Interviewer: Let's begin with the surface that the binder covers. The target is a phage major tail protein of the TP901-1 family, from Thermoactinomycetaceae. What does that surface look like?

Designer: It is mixed. The target's Phe71 offers an exposed aromatic face, with Val73 close by in the next loop. Around them lie glycines, including Gly29, Gly30, Gly32 and Gly70, which have no side chains to offer. Leu12, Tyr14 and Thr27 sit on strands, and acidic residues are scattered about: Asp10, Asp33, Glu69, Asp120 and Asp121.

Interviewer: Here are the two starting sequences, each numbered from its first residue.

Target: MASNKVAGVDILLYVNTGDSDTPNFVTLGGQGDATLNRGAEEVDVSAKTDGNGYGDFLPGRKSWSVECEGFIVDGDAAYEQLETKYEARESVQIELRMPSGKIYEGEVVITEFPMEFPQDDGATFSLTLQGRGPLTTTPAA

Starting binder: SVRADFKLGMKLLIEAVKLIMNAEKEGTPEKAIRKLEKYKIMLKENLKRIEKKAGKKDAKRVKRMRRYVRIAVLMIEEKKRELRNQ

Co-folded model of the target and the binder:
């Protein structure tokens, strides 16, 4: 599977704390780096070719995921929404917003949500978000 | 000490995030903007102290703090833009 990674500190994660009909995207206040992973499967059609014995491939299904880490801030509505959806085993709508104004939007399932409570640092978390359906892109205004 | 600077850095980060979440409660947009700018400066100055004092054993903590400060500064700048457009 081929993948493209978009990484860096310039991407901000937003979480829908509202309904699907009346969304309310709120930034995750204590976030650090986020990584957007995008990939595509290859469909091997080599059995349809004859001759030279070279492989032949068509594009297959696309997938995407997000990895994010950060620190926990008490009262963070986006964080609380993520905890609620994780415990309920429900998907949640998110956005990844670039400083340019470009927005990546899609639905995710939270597959990993560990927390750490180090004595000398604030409480921290990690997130692994598996894309569910399309990742749509809104260009910068 | 560098340990104290890490602790202050996390405190400042948490306070900055809480200010971002509650910026509209600061009386005027101009007052909120001034407070946000103050946190940006304090975060950057604290990070400089950490980077000066940290040794190899602190490399992971420094990288993490650098990431947190960078994102917090981005969020501060975005919030300041929102407040100016009110």
């Amino acid at each position: 599977m081929a993948s493209n990674k978009v990484a860096g500190v310039d991407i901000l994660l937003y979480v829908n704390t509202g309904d699907s009909d009346t969304p309310n995207f709120v930034t995750l206040g204590g976030q650090g780096d986020a990584t957007l992973n995008r990939g595509a499967e290859e469909v091997d059609v080599s059995a349809k070719t004859d001759g030279n014995g070279y492989g032949d491939f068509l594009p297959g299904r696309k997938s995407w995921s997000v990895e994010c880490e950060g620190f926990i801030v008490d009262g963070d509505a986006a964080y609380e929404q993520l905890e609620t959806k994780y415990e309920a085993r429900e998907s949640v709508q998110i956005e990844l917003r670039m400083p340019s104004g470009k927005i990546y939007e899609g639905e995710v399932v939270i597959t990993e949500f560990p927390m750490e409570f180090p004595q000398d640092d604030g409480a921290t978390f990690s997130l692994t978000l598996q894309g569910r359906g399309p990742l749509t892109t809104t260009p910068a205004a | 000490s560098v340990r104290a600077d890490f602790k202050l850095g996390m405190k400042l980060l948490i306070e900055a995030v809480k200010l971002i979440m509650n910026a509209e409660k600061e009386g005027t947009p101009e007052k909120a903007i001034r407070k946000l700018e103050k946190y940006k400066i304090m975060l950057k100055e604290n990070l400089k102290r950490i980077e000066k004092k940290a040794g190899k054993k602190d490399a992971k903590r420094v990288k993490r703090m650098r990431r947190y400060v960078r994102i917090a500064v981005l969020m501060i700048e975005e919030k300041k833009r929102e407040l100016r457009n009110q």

Designer: The binder is an 86-residue minibinder that meets the target with helices 1 and 3. The structures and the binding outcomes we discuss are all computed, not measured, so any of them may be mistaken. The starting design is the first parent, and each variant is compared with the parent of the moment.

Interviewer: The first variant is Met21→Leu/Ile71→Gln. If it were built, would it beat the parent at binding the target?

Designer: In the parent, Met21 on helix 1 lightly touches the target's loop from Val73 to Asp76, and Ile71 on helix 3 packs against Gln31 and Gly32. Probably not; the two are predicted to be even, so the parent stays. Gln71 keeps the packing and adds hydrogen bonds to the backbone of the target's Ile11 and Gly32, while Leu21 rests on Asp76. Perhaps the polar gains only offset the loss of a greasy side chain.

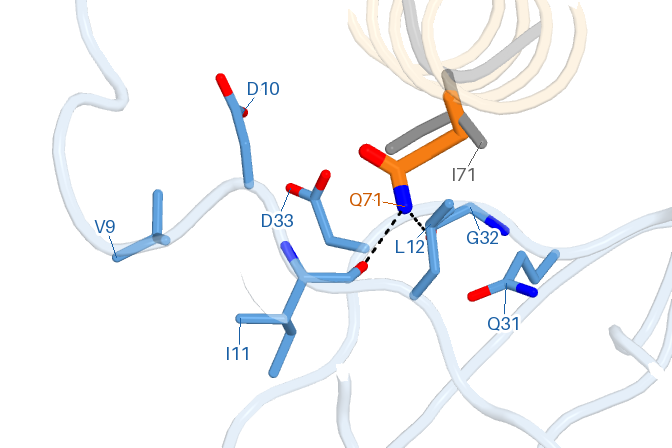
Ile71→Gln beside the target's Gln31 and Gly32, with the old side chain in gray, the new one in orange and the target's residues in blue. Dashes in these pictures mark polar contacts in a single prediction; the text goes by what most predictions agree on, which may be fewer bonds.

Interviewer: Next is Leu13→Tyr/Val17→Ile, on helix 1. Could you check whether it gives the target a stronger partner than the parent?

Designer: Leu13 packs on the target's Phe71, and Val17 touches Gly29, Phe71 and Val73. No, it is predicted to be a much weaker partner, and the parent is kept. Tyr13 even gains hydrogen bonds to the backbone of Gly30 and Gln31, but Ile17 no longer reaches Phe71. A likely reason is that the bulkier side chains disturb the packing around Phe71, though the pair can't be separated here.

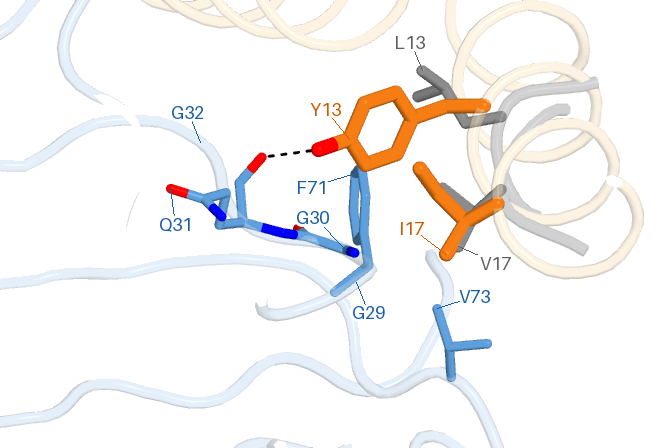
Leu13→Tyr and Val17→Ile near the target's Gly29, Gly30, Gln31, Phe71 and Val73.

Interviewer: Then Arg70→Lys, on helix 3. Does this variant lose affinity for the target?

Designer: Arg70 packs on the target's Val9 and forms a salt bridge with Asp10. No, affinity is predicted to be preserved, with no gain either, so the parent doesn't change. Lys70 keeps both contacts, which fits: it carries the same positive charge on a long chain.

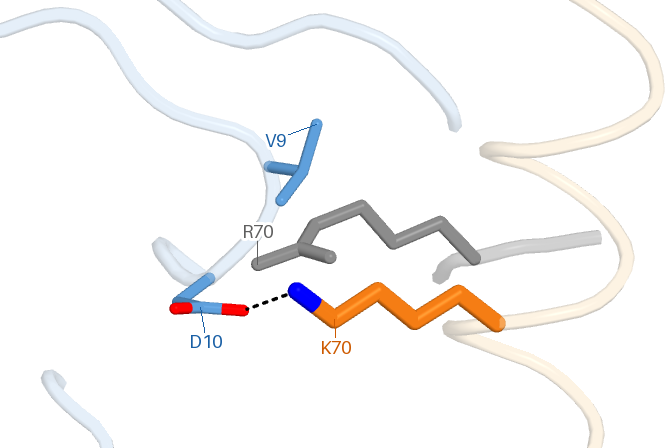
Arg70→Lys beside the target's Val9 and Asp10.

Interviewer: Now Tyr68→Ile/Arg70→Tyr. Assuming this variant were built, would it be expected to beat the parent?

Designer: Tyr68 lies against the target's Gly32, Gly70 and Phe71, with hydrogen bonds to Glu69 and to the backbone of Gly70. Arg70 has its salt bridge with Asp10. Probably not; it is expected to fall far short, and the parent stands. Ile68 keeps only Phe71, and Tyr70 has a hydrogen bond to Asp10 in place of the salt bridge. The variant probably suffers from losing an aromatic ring, a positive charge or both; the result doesn't say which matters more.

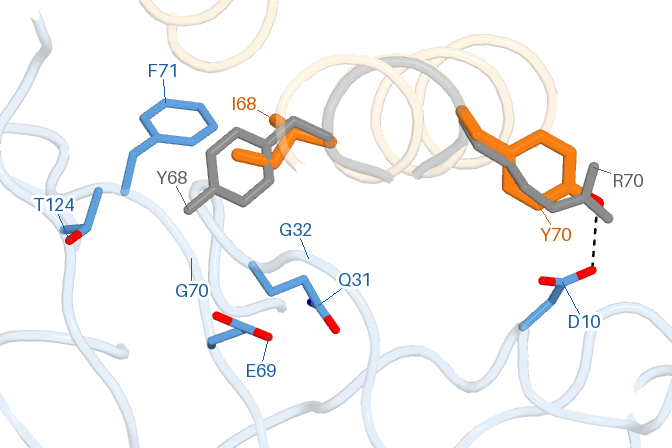
Tyr68→Ile and Arg70→Tyr near the target's Asp10, Gly32, Glu69, Gly70 and Phe71.

Interviewer: Arg61→Lys comes next. Is it predicted to make a stronger partner for the target?

Designer: Arg61, on helix 3, forms a salt bridge with the target's Asp121. No, an equivalent one is predicted, and the parent carries on. Lys61 only grazes Asp120 and Asp121, but the binder's Arg64 now pairs with Asp121. That may make up for the lost salt bridge.

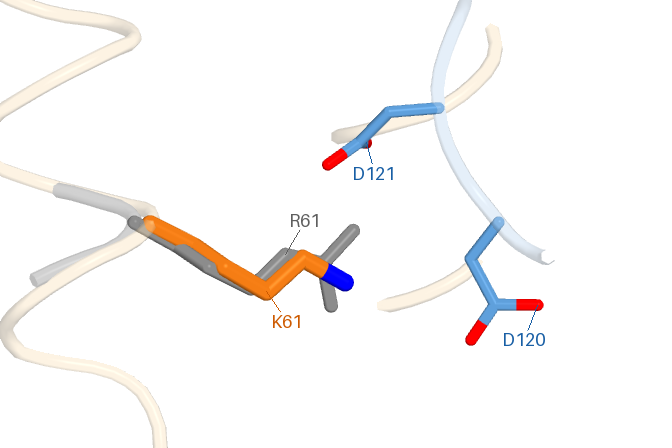
Arg61→Lys beside the target's Asp120 and Asp121.

Interviewer: Back to helix 1, with Leu13→Phe alone. Does affinity drop?

Designer: Leu13 packs on Phe71. Yes, a large loss of affinity is predicted, so the parent remains. Phe13 still covers Phe71 and adds Gly30, but the binder's Val17 loses Phe71 and its Tyr68 loses the hydrogen bond to Glu69. The ring is probably too large for its neighbors to keep their places.

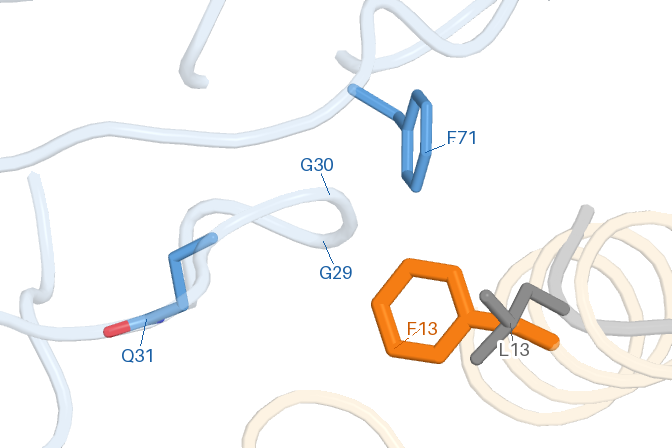
Leu13→Phe near the target's Gly29, Gly30, Gln31 and Phe71.

Interviewer: What about a smaller, polar residue there, Leu13→Thr? Would that variant be likely to beat the parent?

Designer: The contact at stake is again Leu13 on Phe71. Probably not; it is predicted to bind less well, and the parent is unchanged. Thr13 still touches Phe71, but Val17 loses that residue and the binder's Ile14 loses Val73. Thr is smaller and more polar than Leu, so it likely fills this greasy spot poorly.

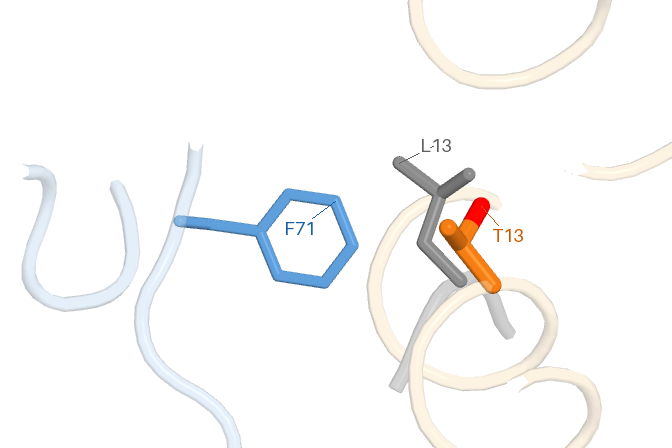
Leu13→Thr beside the target's Phe71.

Interviewer: And Leu13→His? Could it give the target a stronger partner?

Designer: The parent has Leu13 against Phe71, as before. No, a weaker one is predicted, and the parent is retained. His13 rests on both Gly30 and Phe71, yet Val17 loses Phe71, Tyr68 loses its hydrogen bond to Glu69, and Met75 loses Gly29. A polar ring seems a poor replacement for a compact greasy side chain.

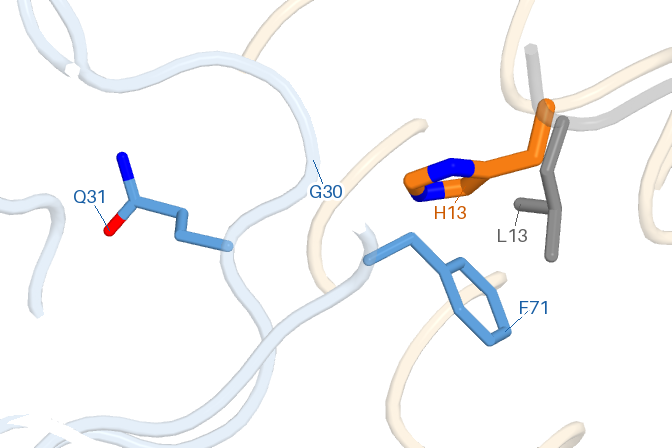
Leu13→His near the target's Gly30, Gln31 and Phe71.

Interviewer: Now Ala4→Glu/Arg67→Lys. Does this variant lose affinity?

Designer: Ala4 has no steady contact with the target. Arg67, on helix 3, packs on Asp33 and forms salt bridges with Asp33 and Glu69. No, affinity is predicted to hold level, so the parent stays in place. Glu4 touches nothing, while Lys67 keeps Asp33 and gives up Glu69. Keeping the positive charge beside Asp33 may be enough.

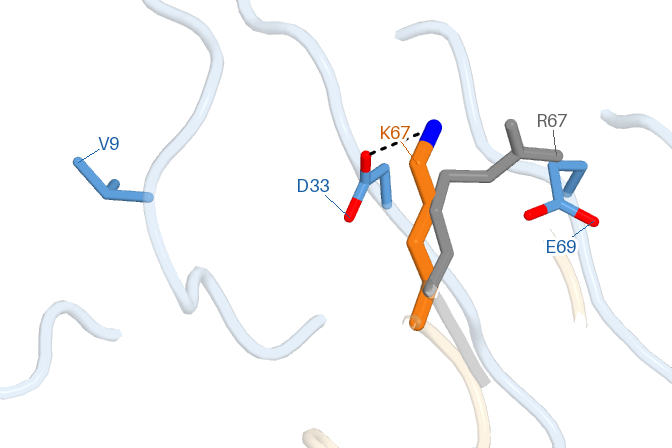
Arg67→Lys beside the target's Asp33 and Glu69.

Interviewer: Next, Ala72→Gln, on helix 3. If built, would it be expected to beat the parent?

Designer: Ala72 makes no steady contact with the target. Most likely, yes; it is predicted to be the stronger binder, and it becomes the new parent. The contacts explain little of this. Gln72 only brushes Phe71, and Met75 loses Gly29. Arg64 gains a salt bridge with Asp121, but the same gain appears in variants that merely tie. The longer side chain may help by reaching toward the target.

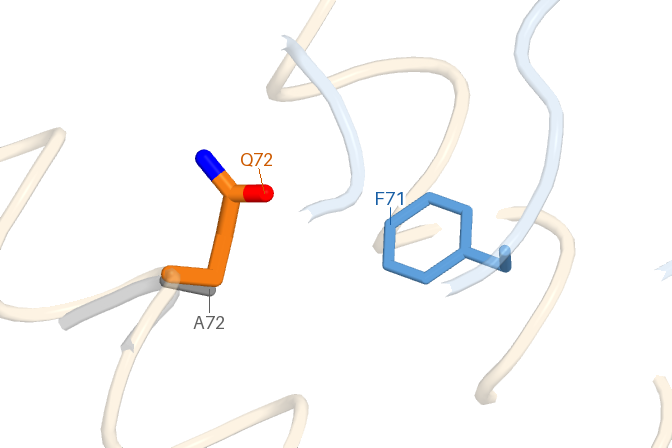
Ala72→Gln beside the target's Phe71.

Interviewer: On that new parent, take Met75→Gln/Glu78→Arg. Does it give the target a stronger partner?

Designer: Met75 packs on the target's Leu12 and Gln31, and Glu78 lightly touches Tyr14. Yes, a stronger partner is predicted, and this variant becomes the parent. Gln75 packs on Leu12 and Thr27, with hydrogen bonds to Thr27 and to the backbone of Leu28. Arg78 forms a hydrogen bond to Tyr14. Polar side chains probably suit this stretch because it has polar partners to offer, but the two mutations share the credit.

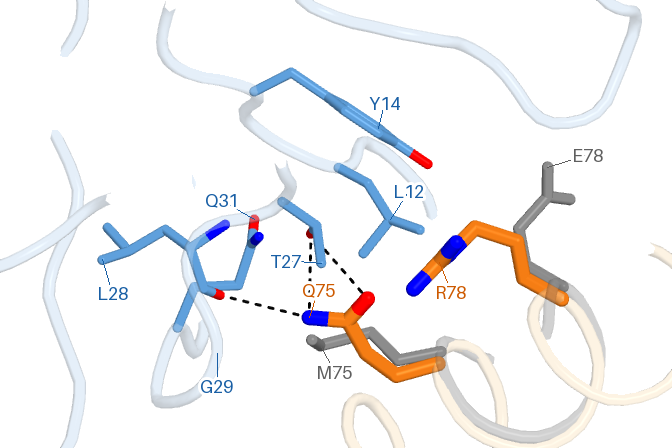
Met75→Gln and Glu78→Arg near the target's Leu12, Tyr14, Thr27, Leu28 and Gln31.

Interviewer: Then Gln72→Ser. Does affinity suffer?

Designer: Gln72 just reaches the target's Gly29 and Phe71. Yes, some affinity is predicted to be lost, and the parent keeps its Gln. Ser72 has no steady contact, and Gln75 shifts its packing from Thr27 to Gly29. Ser is probably too short to reach the target.

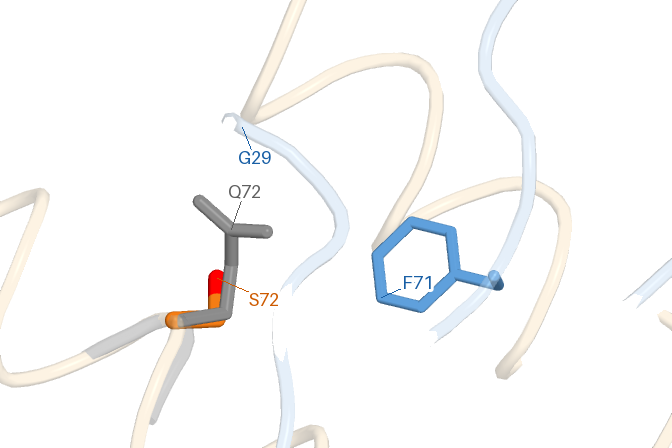
Gln72→Ser near the target's Gly29 and Phe71.

Interviewer: Now Arg64→Lys/Tyr68→Phe. Would this variant, if built, beat the parent?

Designer: Arg64 forms a salt bridge with Asp121. Tyr68 packs on Gly32, Glu69, Gly70 and Phe71, with hydrogen bonds to Glu69 and to the backbone of Gly70. Probably not; a tie is predicted, so the parent holds. Lys64 pairs with Glu116 instead. Phe68 loses the hydrogen bonds but keeps all the packing and adds Thr124. The preserved ring and positive charge may account for the tie.

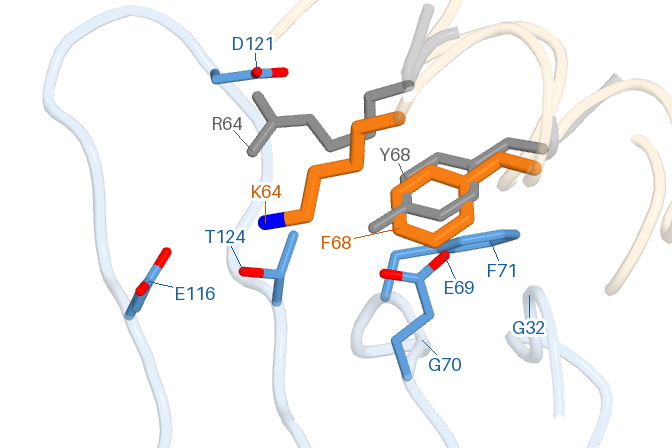
Arg64→Lys and Tyr68→Phe near the target's Glu69, Gly70, Phe71, Glu116 and Asp121.

Interviewer: Leu13→Val keeps the side chain greasy but trims it. Could it make a stronger partner?

Designer: Leu13 still packs on Phe71 in this parent. No, a far weaker one is predicted, and the parent stays. Val13 touches Phe71 too, but Met21 loses Asp76, Tyr68 loses its hydrogen bond to Glu69, and Gln75 loses its packing on Thr27. Being smaller, Val may leave the spot underfilled.

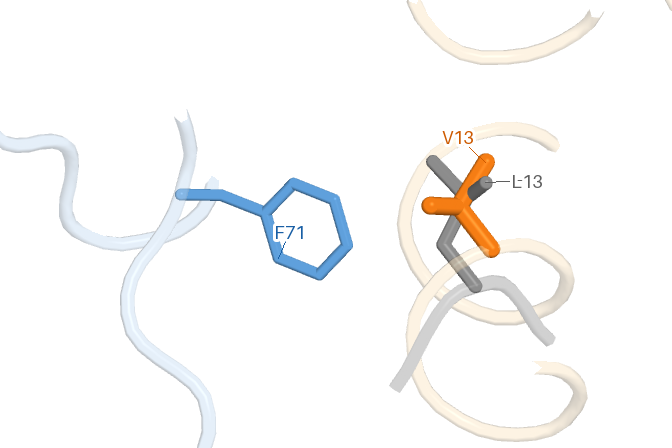
Leu13→Val beside the target's Phe71.

Interviewer: Leu13→Phe can also be placed on the current parent. Does it lose affinity in this setting?

Designer: The old contact is the same, Leu13 on Phe71. Yes, a large loss is predicted here as well, and the parent is kept. Phe13 again adds Gly30, while Val17 loses Phe71 and Tyr68 loses the hydrogen bond to Glu69. Excess size remains the likely reason.

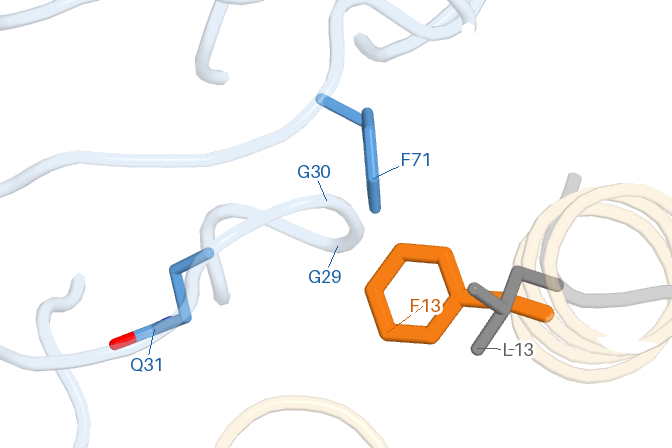
Leu13→Phe in the later parent, near the target's Gly29, Gly30, Gln31 and Phe71.

Interviewer: One helical turn along is Val17→Ala. Would it be likely to beat the parent?

Designer: Val17 packs on Gly29, Phe71 and Val73. Probably not; the two are predicted to be level, and the parent doesn't change. Ala17 keeps Gly29 and Val73 but loses Phe71, Ile14 loses Val73, and Gln75 loses its contacts with Thr27. Those losses would suggest a weaker binder, so the contacts don't explain the tie.

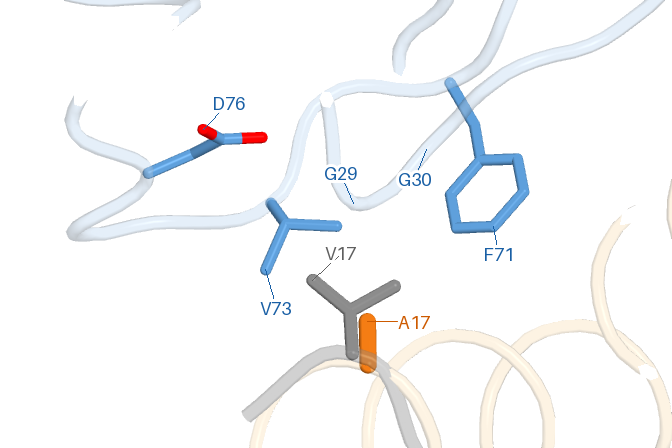
Val17→Ala near the target's Gly29, Phe71 and Val73.

Interviewer: And Lys7→Asp/Arg61→Ala? Is a stronger partner predicted?

Designer: Lys7 lightly touches Asp120. Arg61 has a hydrogen bond to the backbone of Asp120 and a salt bridge with Asp121. No, a weaker one is predicted, and the parent stands. Neither new residue has a steady contact. Removing positive charge beside two aspartates, and adding a negative one, is the probable cause, though the two mutations can't be told apart.

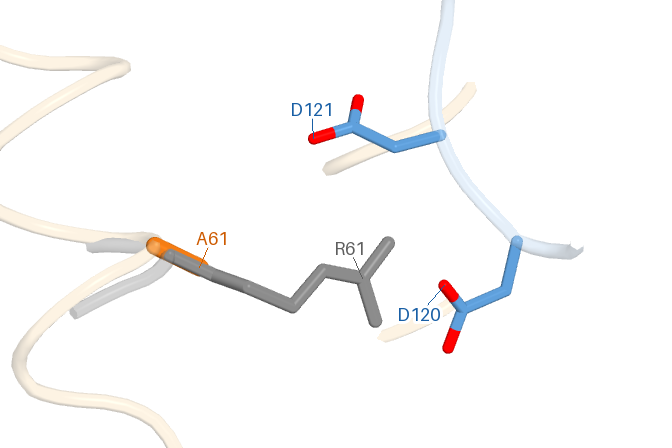
Arg61→Ala beside the target's Asp120 and Asp121.

Interviewer: So which design is the overall best?

Designer: The one carrying Ala72→Gln/Met75→Gln/Glu78→Arg. It is predicted to be a far stronger binder than the starting design.

Best design: SVRADFKLGMKLLIEAVKLIMNAEKEGTPEKAIRKLEKYKIMLKENLKRIEKKAGKKDAKRVKRMRRYVRIQVLQIERKKRELRNQ

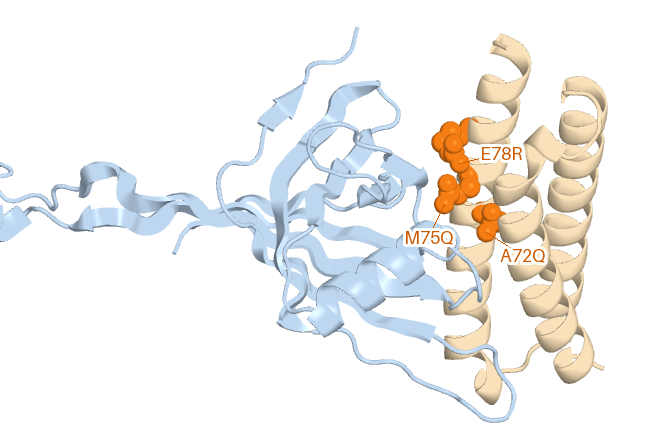
The whole final complex, with the target in pale blue, the binder in pale orange and the side chains that differ from the start as orange spheres.

Interviewer: What, then, does this target want from a binder?

Designer: The predictions favor a compact greasy center. Position 13 is the strictest: Leu is preferred over Tyr with its accompanying mutation, and over Phe, Thr, His and Val alone, although all of them still touch Phe71. Contact alone is not enough; size and greasiness both seem to count. Position 17 tolerates Ala.

Position 68 appears to want an aromatic ring, since Phe ties and Ile falls far behind, though both came with a second mutation. Around the center, positive side chains suit the acidic residues: position 70 faces Asp10, position 67 faces Asp33, and positions 61 and 64 face Asp121. Lys can stand in for Arg at each, with some doubt where mutations were paired. Losing positive charge near Asp120 and Asp121 looks unwise.

Along helix 3, Gln is favored at position 72 over Ala and Ser. Gln75 and Arg78 are favored as a pair, meeting Thr27, the Leu28 backbone and Tyr14. What to avoid is swapping Leu13, or trading away charge that faces an acidic residue.